Interviewer: What surface of the target does this nanobody cover?

Designer: A mostly helical face of a DUF768 domain-containing protein from Rhizobium, where nonpolar side chains lie alongside acidic ones, plus part of a loop. Every structure and effect on binding here comes from a model, with nothing measured in an assay.

Interviewer: The target sequence is: MSLNLLNLPELSERHIEMLAKVIADWCGANAIDADGDCAQAAYAAAVDLLSANIDLSACQLRQALDLRMAENKREEPSS

The starting nanobody is: QVQLVETGGGLVQPGGSLRLSCTASGFIFILYNMNWVRQAPGKGLEWLSRIFPGGGKTKYADSVKGRFTISRDNAKNTLYLQMNSLQPDDTAVYFCARDSYFSSVDDYEFASWGQGTQVTVSS

Here is the predicted structure of the unmutated complex.
């Protein structure tokens, strides 16, 4: 999967900072290499979640990301 | 693979200006603090500046504060350093460097670097 989802020009600096922190915290909590395919999938999922609801807090975005990535694991294609 | 490529160096007279660029690929650019570091001939590495993922928070070494401006364009995966009022002791190879993805202010562990670009300030 090609990761170029930063083409959302309406995201504020605060949303970018929130997204970066949520993904970094998720990678750390799950022992995921930030340079690997799983982190890229988590990044894509987080951007999708935030785009669907721009009003999510960092806590809500993290919680939604945790759920989305747990669902992906149960239906996992090759990574 | 992580790749950082610096460009924009060259020869400039004292008091002159240069703008350095660093193009990043192979990683999620917004996860990382980005830095500029230089190495003058016969000297060790000197950290110059850091910019946080959103681009709004920056830090500078005292030696360059007020003269250099770090910025990033997250849509282009590119880091910049605007250097003004250059003096002969700014002569060095300039590197961009990727920090840890855990956006810590106190974490200066540089996991990846570019090849560097030479800046020479000479009359």
């Amino acid at each position: 999967m090609s990761l170029n989802l930063l083409n959302l020009p309406e995201l504020s600096e605060r949303h970018i900072e929130m997204l970066a922190k949520v993904i970094a915290d998720w990678c750390g909590a799950n022992a995921i290499d930030a340079d690997g395919d799983c982190a890229q999938a988590a990044y894509a999922a987080a951007v999708d979640l935030l785009s669907a609801n721009i009003d999510l807090s960092a806590c809500q975005l993290r919680q939604a990301l945790d759920l989305r990535m747990a669902e992906n694991k149960r239906e996992e294609p090759s990574s | 693979q992580v790749q950082l490529v610096e460009t924009g160096g060259g020869l400039v007279q004292p008091g002159g200006s240069l703008r350095l660029s660093c193009t990043a690929s192979g990683f999620i650019f917004i996860l990382y603090n980005m830095n500029w570091v230089r190495q003058a001939p016969g000297k060790g590495l000197e950290w110059l500046s850091r910019i946080f993922p959103g681009g709004g928070k920056t830090k500078y070494a005292d030696s360059v504060k007020g003269r250099f401006t770090i910025s990033r364009d997250n849509a282009k995966n590119t880091l910049y350093l605007q250097m003004n009022s250059l003096q002969p002791d700014d002569t060095a190879v300039y590197f961009c460097a990727r920090d840890s993805y855990f956006s810590s202010v106190d974490d200066y562990e540089f996991a990846s670097w570019g090849q560097g670009t030479q800046v020479t300030v000479s009359s």

Numbering runs sequentially along each chain, with no antibody scheme. What happens with F52K, in the binder's CDR2 loop?

Designer: The binder's Phe52 only grazes the target's Glu17. With lysine, predicted affinity increases, and the change is carried forward. Lys52 also makes little contact, so the gain may come from a positive charge near the acidic Glu17.

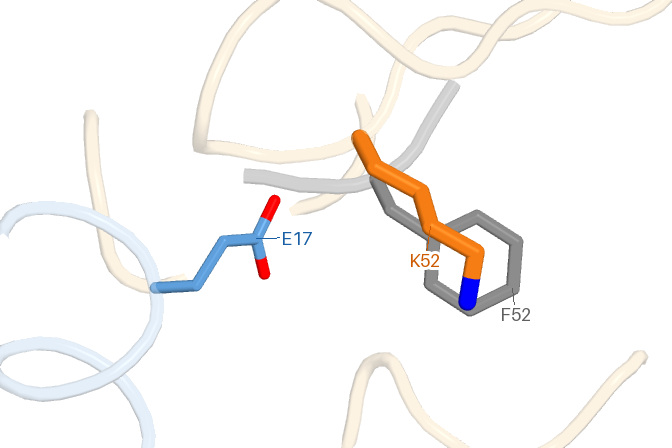
F52K beside target Glu17, with the old side chain gray, the new one orange and the target blue. Dashes in these pictures mark polar contacts in a single prediction; the text follows the consensus of the predictions, so the two can differ.

Interviewer: What about G54K and G56K together, in the same loop?

Designer: The binder's Gly54 makes a backbone hydrogen bond to target Glu17, and its Gly56 brushes target Glu13. Predicted affinity decreases sharply against the best design so far, so both glycines stay. The model finds no reliable binding pose. The loop may lack room for the lysines, but neither can be blamed alone.

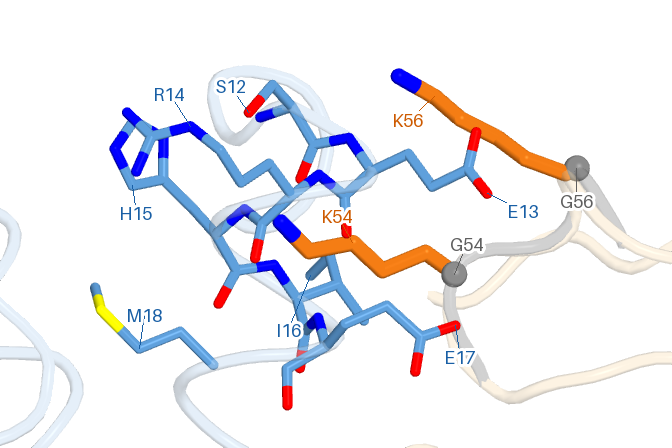
G54K and G56K, laid onto the earlier design's pose, near target Glu13, Ile16 and Glu17.

Interviewer: How does I28K fare, in CDR1?

Designer: The binder's Ile28 rests against target Ala39, Gln40 and Tyr43. There is a large decrease in predicted affinity, and isoleucine is kept. The variant cannot be placed with confidence, plausibly because a charged side chain suits this packing site poorly.

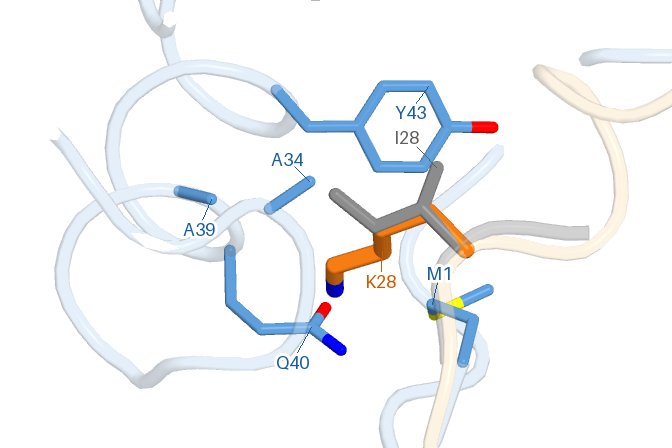
I28K, laid onto the earlier design's pose, near target Ala39, Gln40 and Tyr43.

Interviewer: And S103V, in CDR3?

Designer: The binder's Ser103 has no consistent contact with the target. Predicted affinity is essentially unchanged, so valine is not adopted. It finds no steady partner either. A backbone hydrogen bond appears between binder Gly56 and target Glu13, without evident benefit.

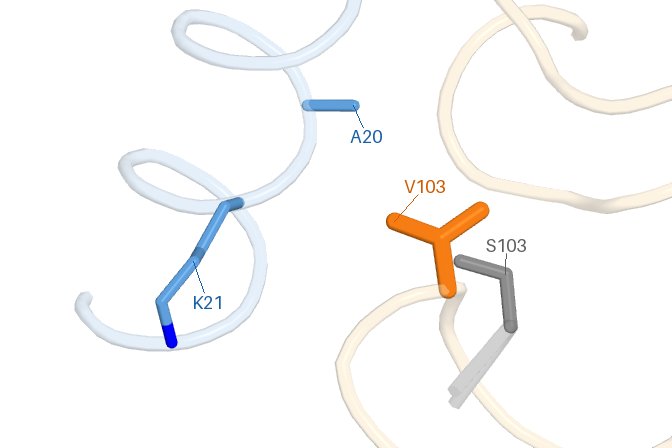
S103V with target Ala20 and Lys21.

Interviewer: What comes of pairing F27W in CDR1 with G54R in CDR2?

Designer: The binder's Phe27 lightly touches target Asp35 and Gln40, while its Gly54 has that backbone bond to target Glu17. Predicted affinity decreases steeply, and the pair is dropped. No dependable pose emerges. Both changes add bulk, so crowding is possible, but their effects cannot be separated.

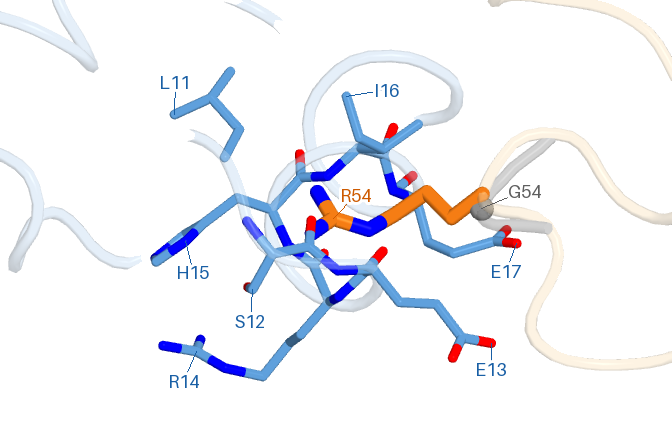
G54R, laid onto the earlier design's pose, near target Glu13, Ile16 and Glu17.

Interviewer: What does I28L do?

Designer: It replaces the CDR1 isoleucine lying against target Ala39, Gln40 and Tyr43. Predicted affinity decreases greatly, so Ile28 stays. There is no trustworthy pose from which to read contacts. Since leucine is just as large and also nonpolar, charge cannot explain both losses here. The site probably favors isoleucine's shape, which branches closer to the backbone.

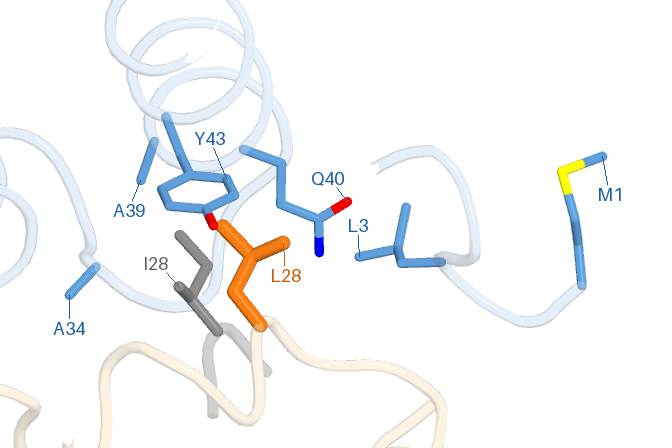
I28L with target Ala39, Gln40 and Tyr43.

Interviewer: And Y32A, further along CDR1?

Designer: The binder's Tyr32 forms a hydrogen bond with Asp35 in the target's loop. Alanine brings a large decrease in predicted affinity and is set aside. The model no longer settles on a pose. Alanine has neither the hydroxyl nor the ring that positions it, so an anchor is likely lost.

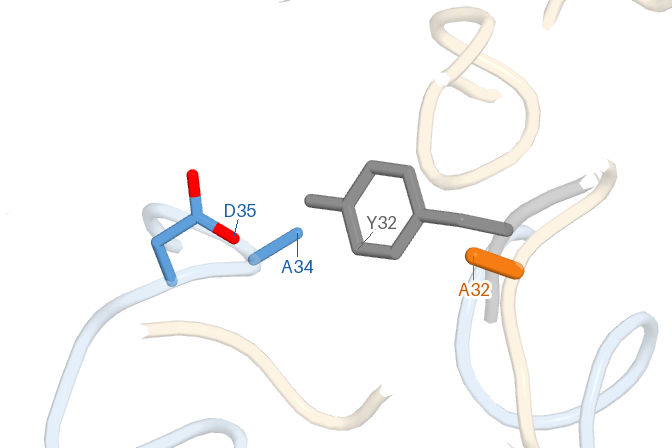
Y32A with target Ala34 and Asp35.

Interviewer: How do F102P and S103M fare together in CDR3?

Designer: In the best design so far, Phe102 only skims target Ala24, and Ser103 has no steady partner. Predicted affinity increases, and both changes are carried forward. Pro102 sits against target Ala34, while Met103 lies across target Ala20, Lys21 and Ala24. Proline may steady the loop while the long, flexible methionine reaches the helix, though the credit belongs to the pair.

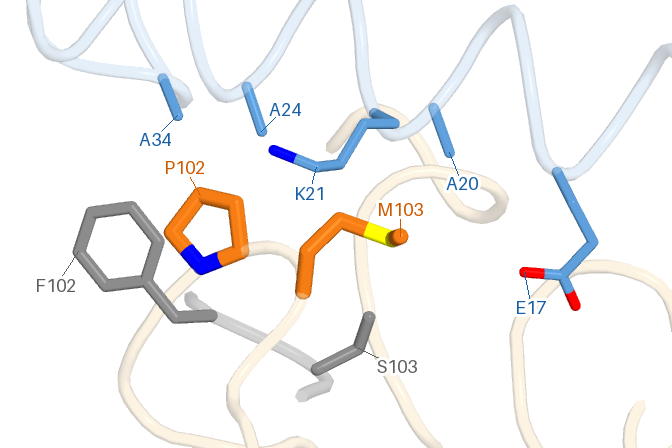
F102P and S103M with target Ala20, Lys21, Ala24 and Ala34.

Interviewer: What about P53V, in CDR2?

Designer: The binder's Pro53 nestles against target Glu17 and Ala20. With valine, predicted affinity decreases, so proline remains. Val53 just grazes Ala20, and the neighboring Gly54 loses its backbone bond to Glu17, although binder Ile30 gains contact with Ala20. Proline's ring probably holds the loop in a shape suited to that bond.

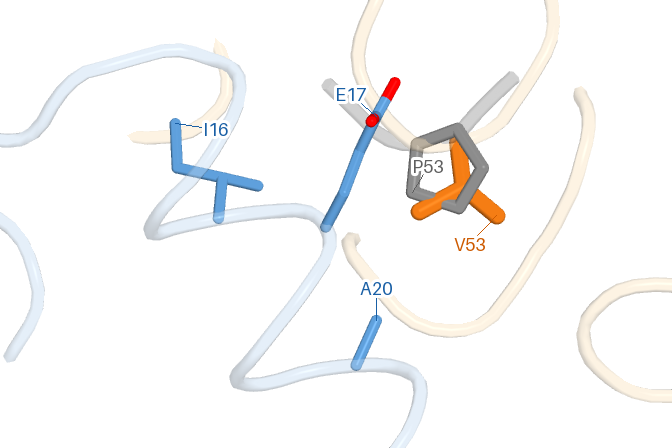
P53V with target Ile16, Glu17 and Ala20.

Interviewer: And G54Y, next door?

Designer: This puts an aromatic ring where the binder's glycine bonds through its backbone to target Glu17. Predicted affinity decreases sharply, and the change is not kept. Tyr54 does lie against target Glu17 and Ala20, but other contacts vanish: binder Pro53 with target Glu17, binder Met103 with target Lys21, and the binder's framework residue Ala75 with target Pro9. Making room for the ring seems to disturb the wider fit.

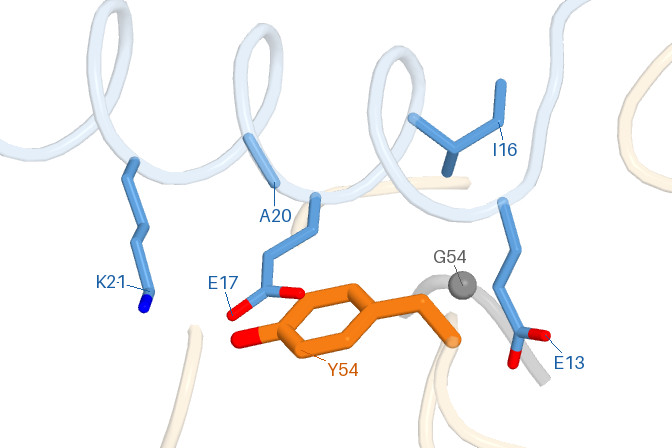
G54Y with target Glu17, Ala20 and Lys21.

Interviewer: What happens with K52R?

Designer: Lys52, in the binder's CDR2, makes only glancing contact with target Glu17. Arginine increases predicted affinity and joins the best design so far. Arg52 both presses against Glu17 and forms a salt bridge with it. The charge is the same, so the likely advantage is arginine's longer reach and its broad guanidinium group, which pairs well with a carboxylate.

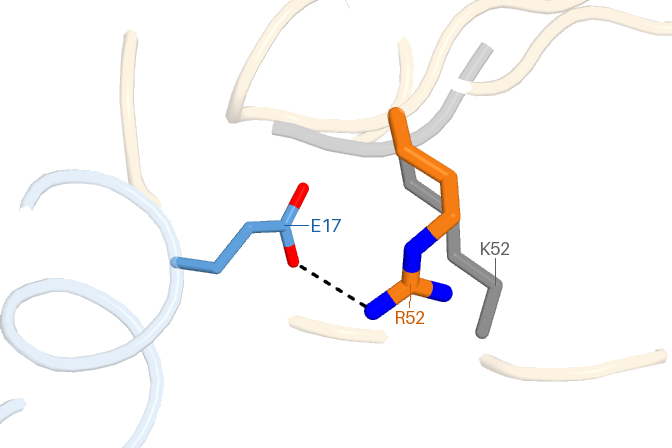
K52R with target Glu17.

Interviewer: How does G54L fare?

Designer: Again the starting contact is the backbone bond from binder Gly54 to target Glu17. The decrease in predicted affinity is large, and glycine stays. No convincing pose is found. Leucine and tyrosine each do badly alone, as do lysine and arginine in pairs, suggesting a need for glycine's small size or backbone freedom. Small replacements remain untested.

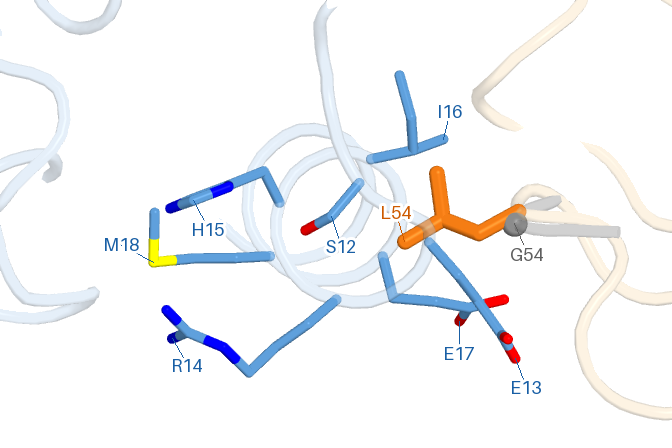
G54L, laid onto the earlier design's pose, near target Glu13, Ile16 and Glu17.

Interviewer: What about L31I, in CDR1?

Designer: The binder's Leu31 lies against target Ala20 and Ile23. Predicted affinity decreases, so leucine is retained. Ile31 touches the same residues, and binder Pro102 even gains contact with target Ala24. The contacts do not explain this loss.

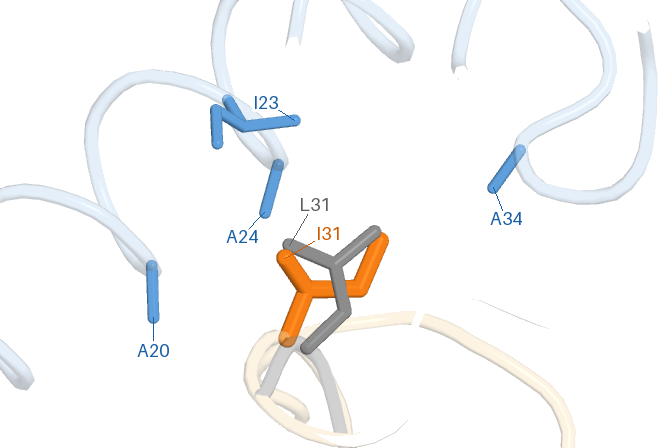
L31I with target Ala20, Ile23 and Ala24.

Interviewer: And L31Y combined with M103N?

Designer: Leu31 in CDR1 covers target Ala20 and Ile23, and Met103 in CDR3 covers target Ala20, Lys21 and Ala24. Together the changes greatly decrease predicted affinity, and neither is kept. The binder's placement becomes uncertain. A bulky ring and a shorter, polar amide may suit this largely nonpolar patch poorly, but their separate shares are unknown.

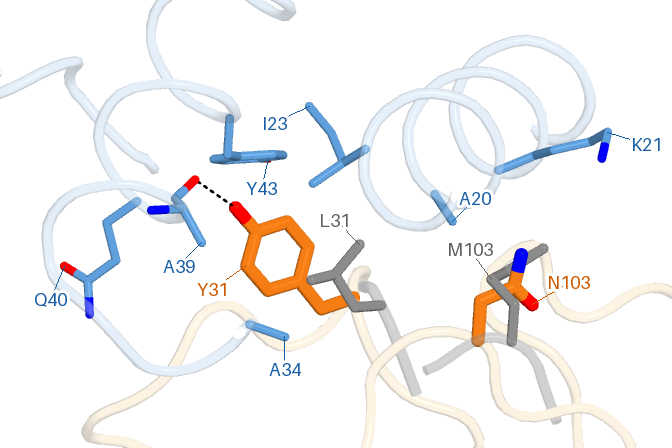
L31Y and M103N with target Ala20, Lys21 and Ile23.

Interviewer: What comes of Y32H in CDR1 with G56S in CDR2?

Designer: The binder's Tyr32 hydrogen bonds to target Asp35, and its Gly56 lightly touches target Glu13. Predicted affinity decreases steeply, so both original residues stay. Ser56 gains a hydrogen bond to Glu13, but His32 hardly reaches Asp35, and the pose shifts. Binder Leu31 picks up target Tyr43, while binder Ile28 leaves target Ala39 and binder Met103 leaves target Ala20 and Lys21. Losing the Asp35 bond is a plausible cause, consistent with Y32A, though serine may contribute.

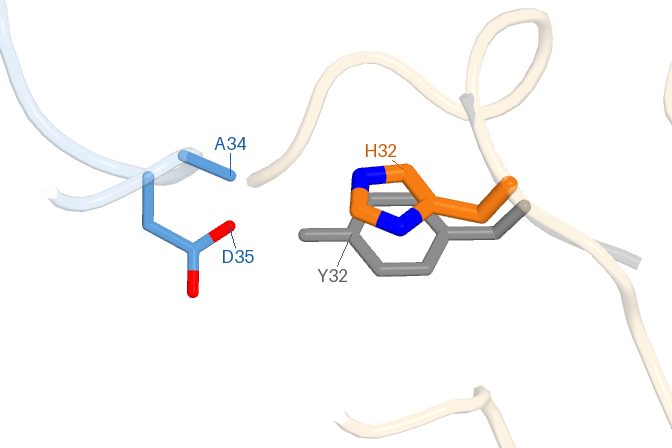
Y32H with target Ala34 and Asp35.

Interviewer: What does R52Y do, in CDR2?

Designer: The binder's Arg52 rests on target Glu17 and forms a salt bridge with it. With tyrosine, predicted affinity decreases, and arginine stays. Tyr52 only brushes Glu17, much as phenylalanine does. This supports the inference that the position favors a positive charge over an aromatic ring.

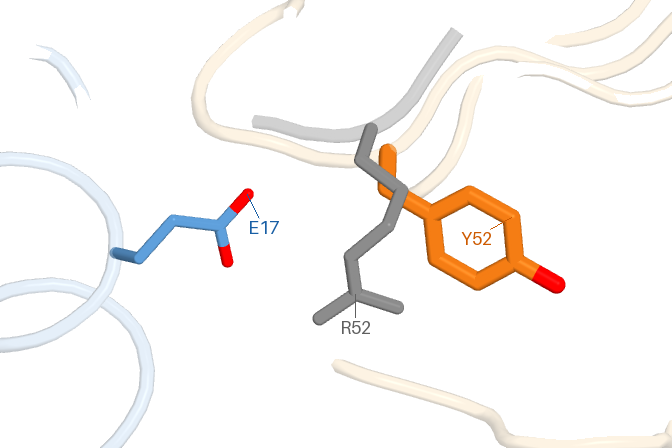
R52Y with target Glu17.

Interviewer: Which design is best overall?

Designer: The one carrying F52R, reached by way of lysine, plus F102P and S103M. Its predicted affinity increases greatly over the start, and the modelled interface is moderately confident.

Its sequence is: QVQLVETGGGLVQPGGSLRLSCTASGFIFILYNMNWVRQAPGKGLEWLSRIRPGGGKTKYADSVKGRFTISRDNAKNTLYLQMNSLQPDDTAVYFCARDSYPMSVDDYEFASWGQGTQVTVSS

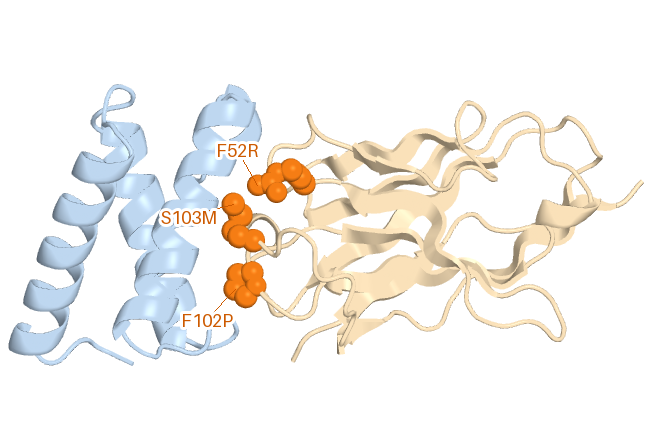
The whole final complex, with the target pale blue, the binder pale orange and the side chains of F52R, F102P and S103M as orange spheres.

Interviewer: So what does this target want from a binder?

Designer: The predictions favor closely fitted nonpolar side chains on its helices, with polar partners for its acids. In CDR1, that means Ile28 against target Ala39, Gln40 and Tyr43, and Leu31 against target Ala20 and Ile23. Binder Ile30, never varied, covers target Ile16, Leu19, Ala20 and Tyr43. In CDR3, Pro102 and Met103 are favored as a pair, with methionine supplying the packing in the final model.

For target Glu17, the predictions favor a long, positive side chain at binder position 52, backed by Pro53 and the backbone of Gly54. Target Asp35 takes a hydrogen bond from binder Tyr32 and a salt bridge from binder Arg98, though the arginine's contribution is untested.

They disfavor bulk at binder position 54, an aromatic ring at 52, valine for Pro53 and a shorter side chain at 32. Even exchanging leucine and isoleucine at 28 or 31 costs predicted affinity, and a new contact is a poor trade when established ones are lost with it.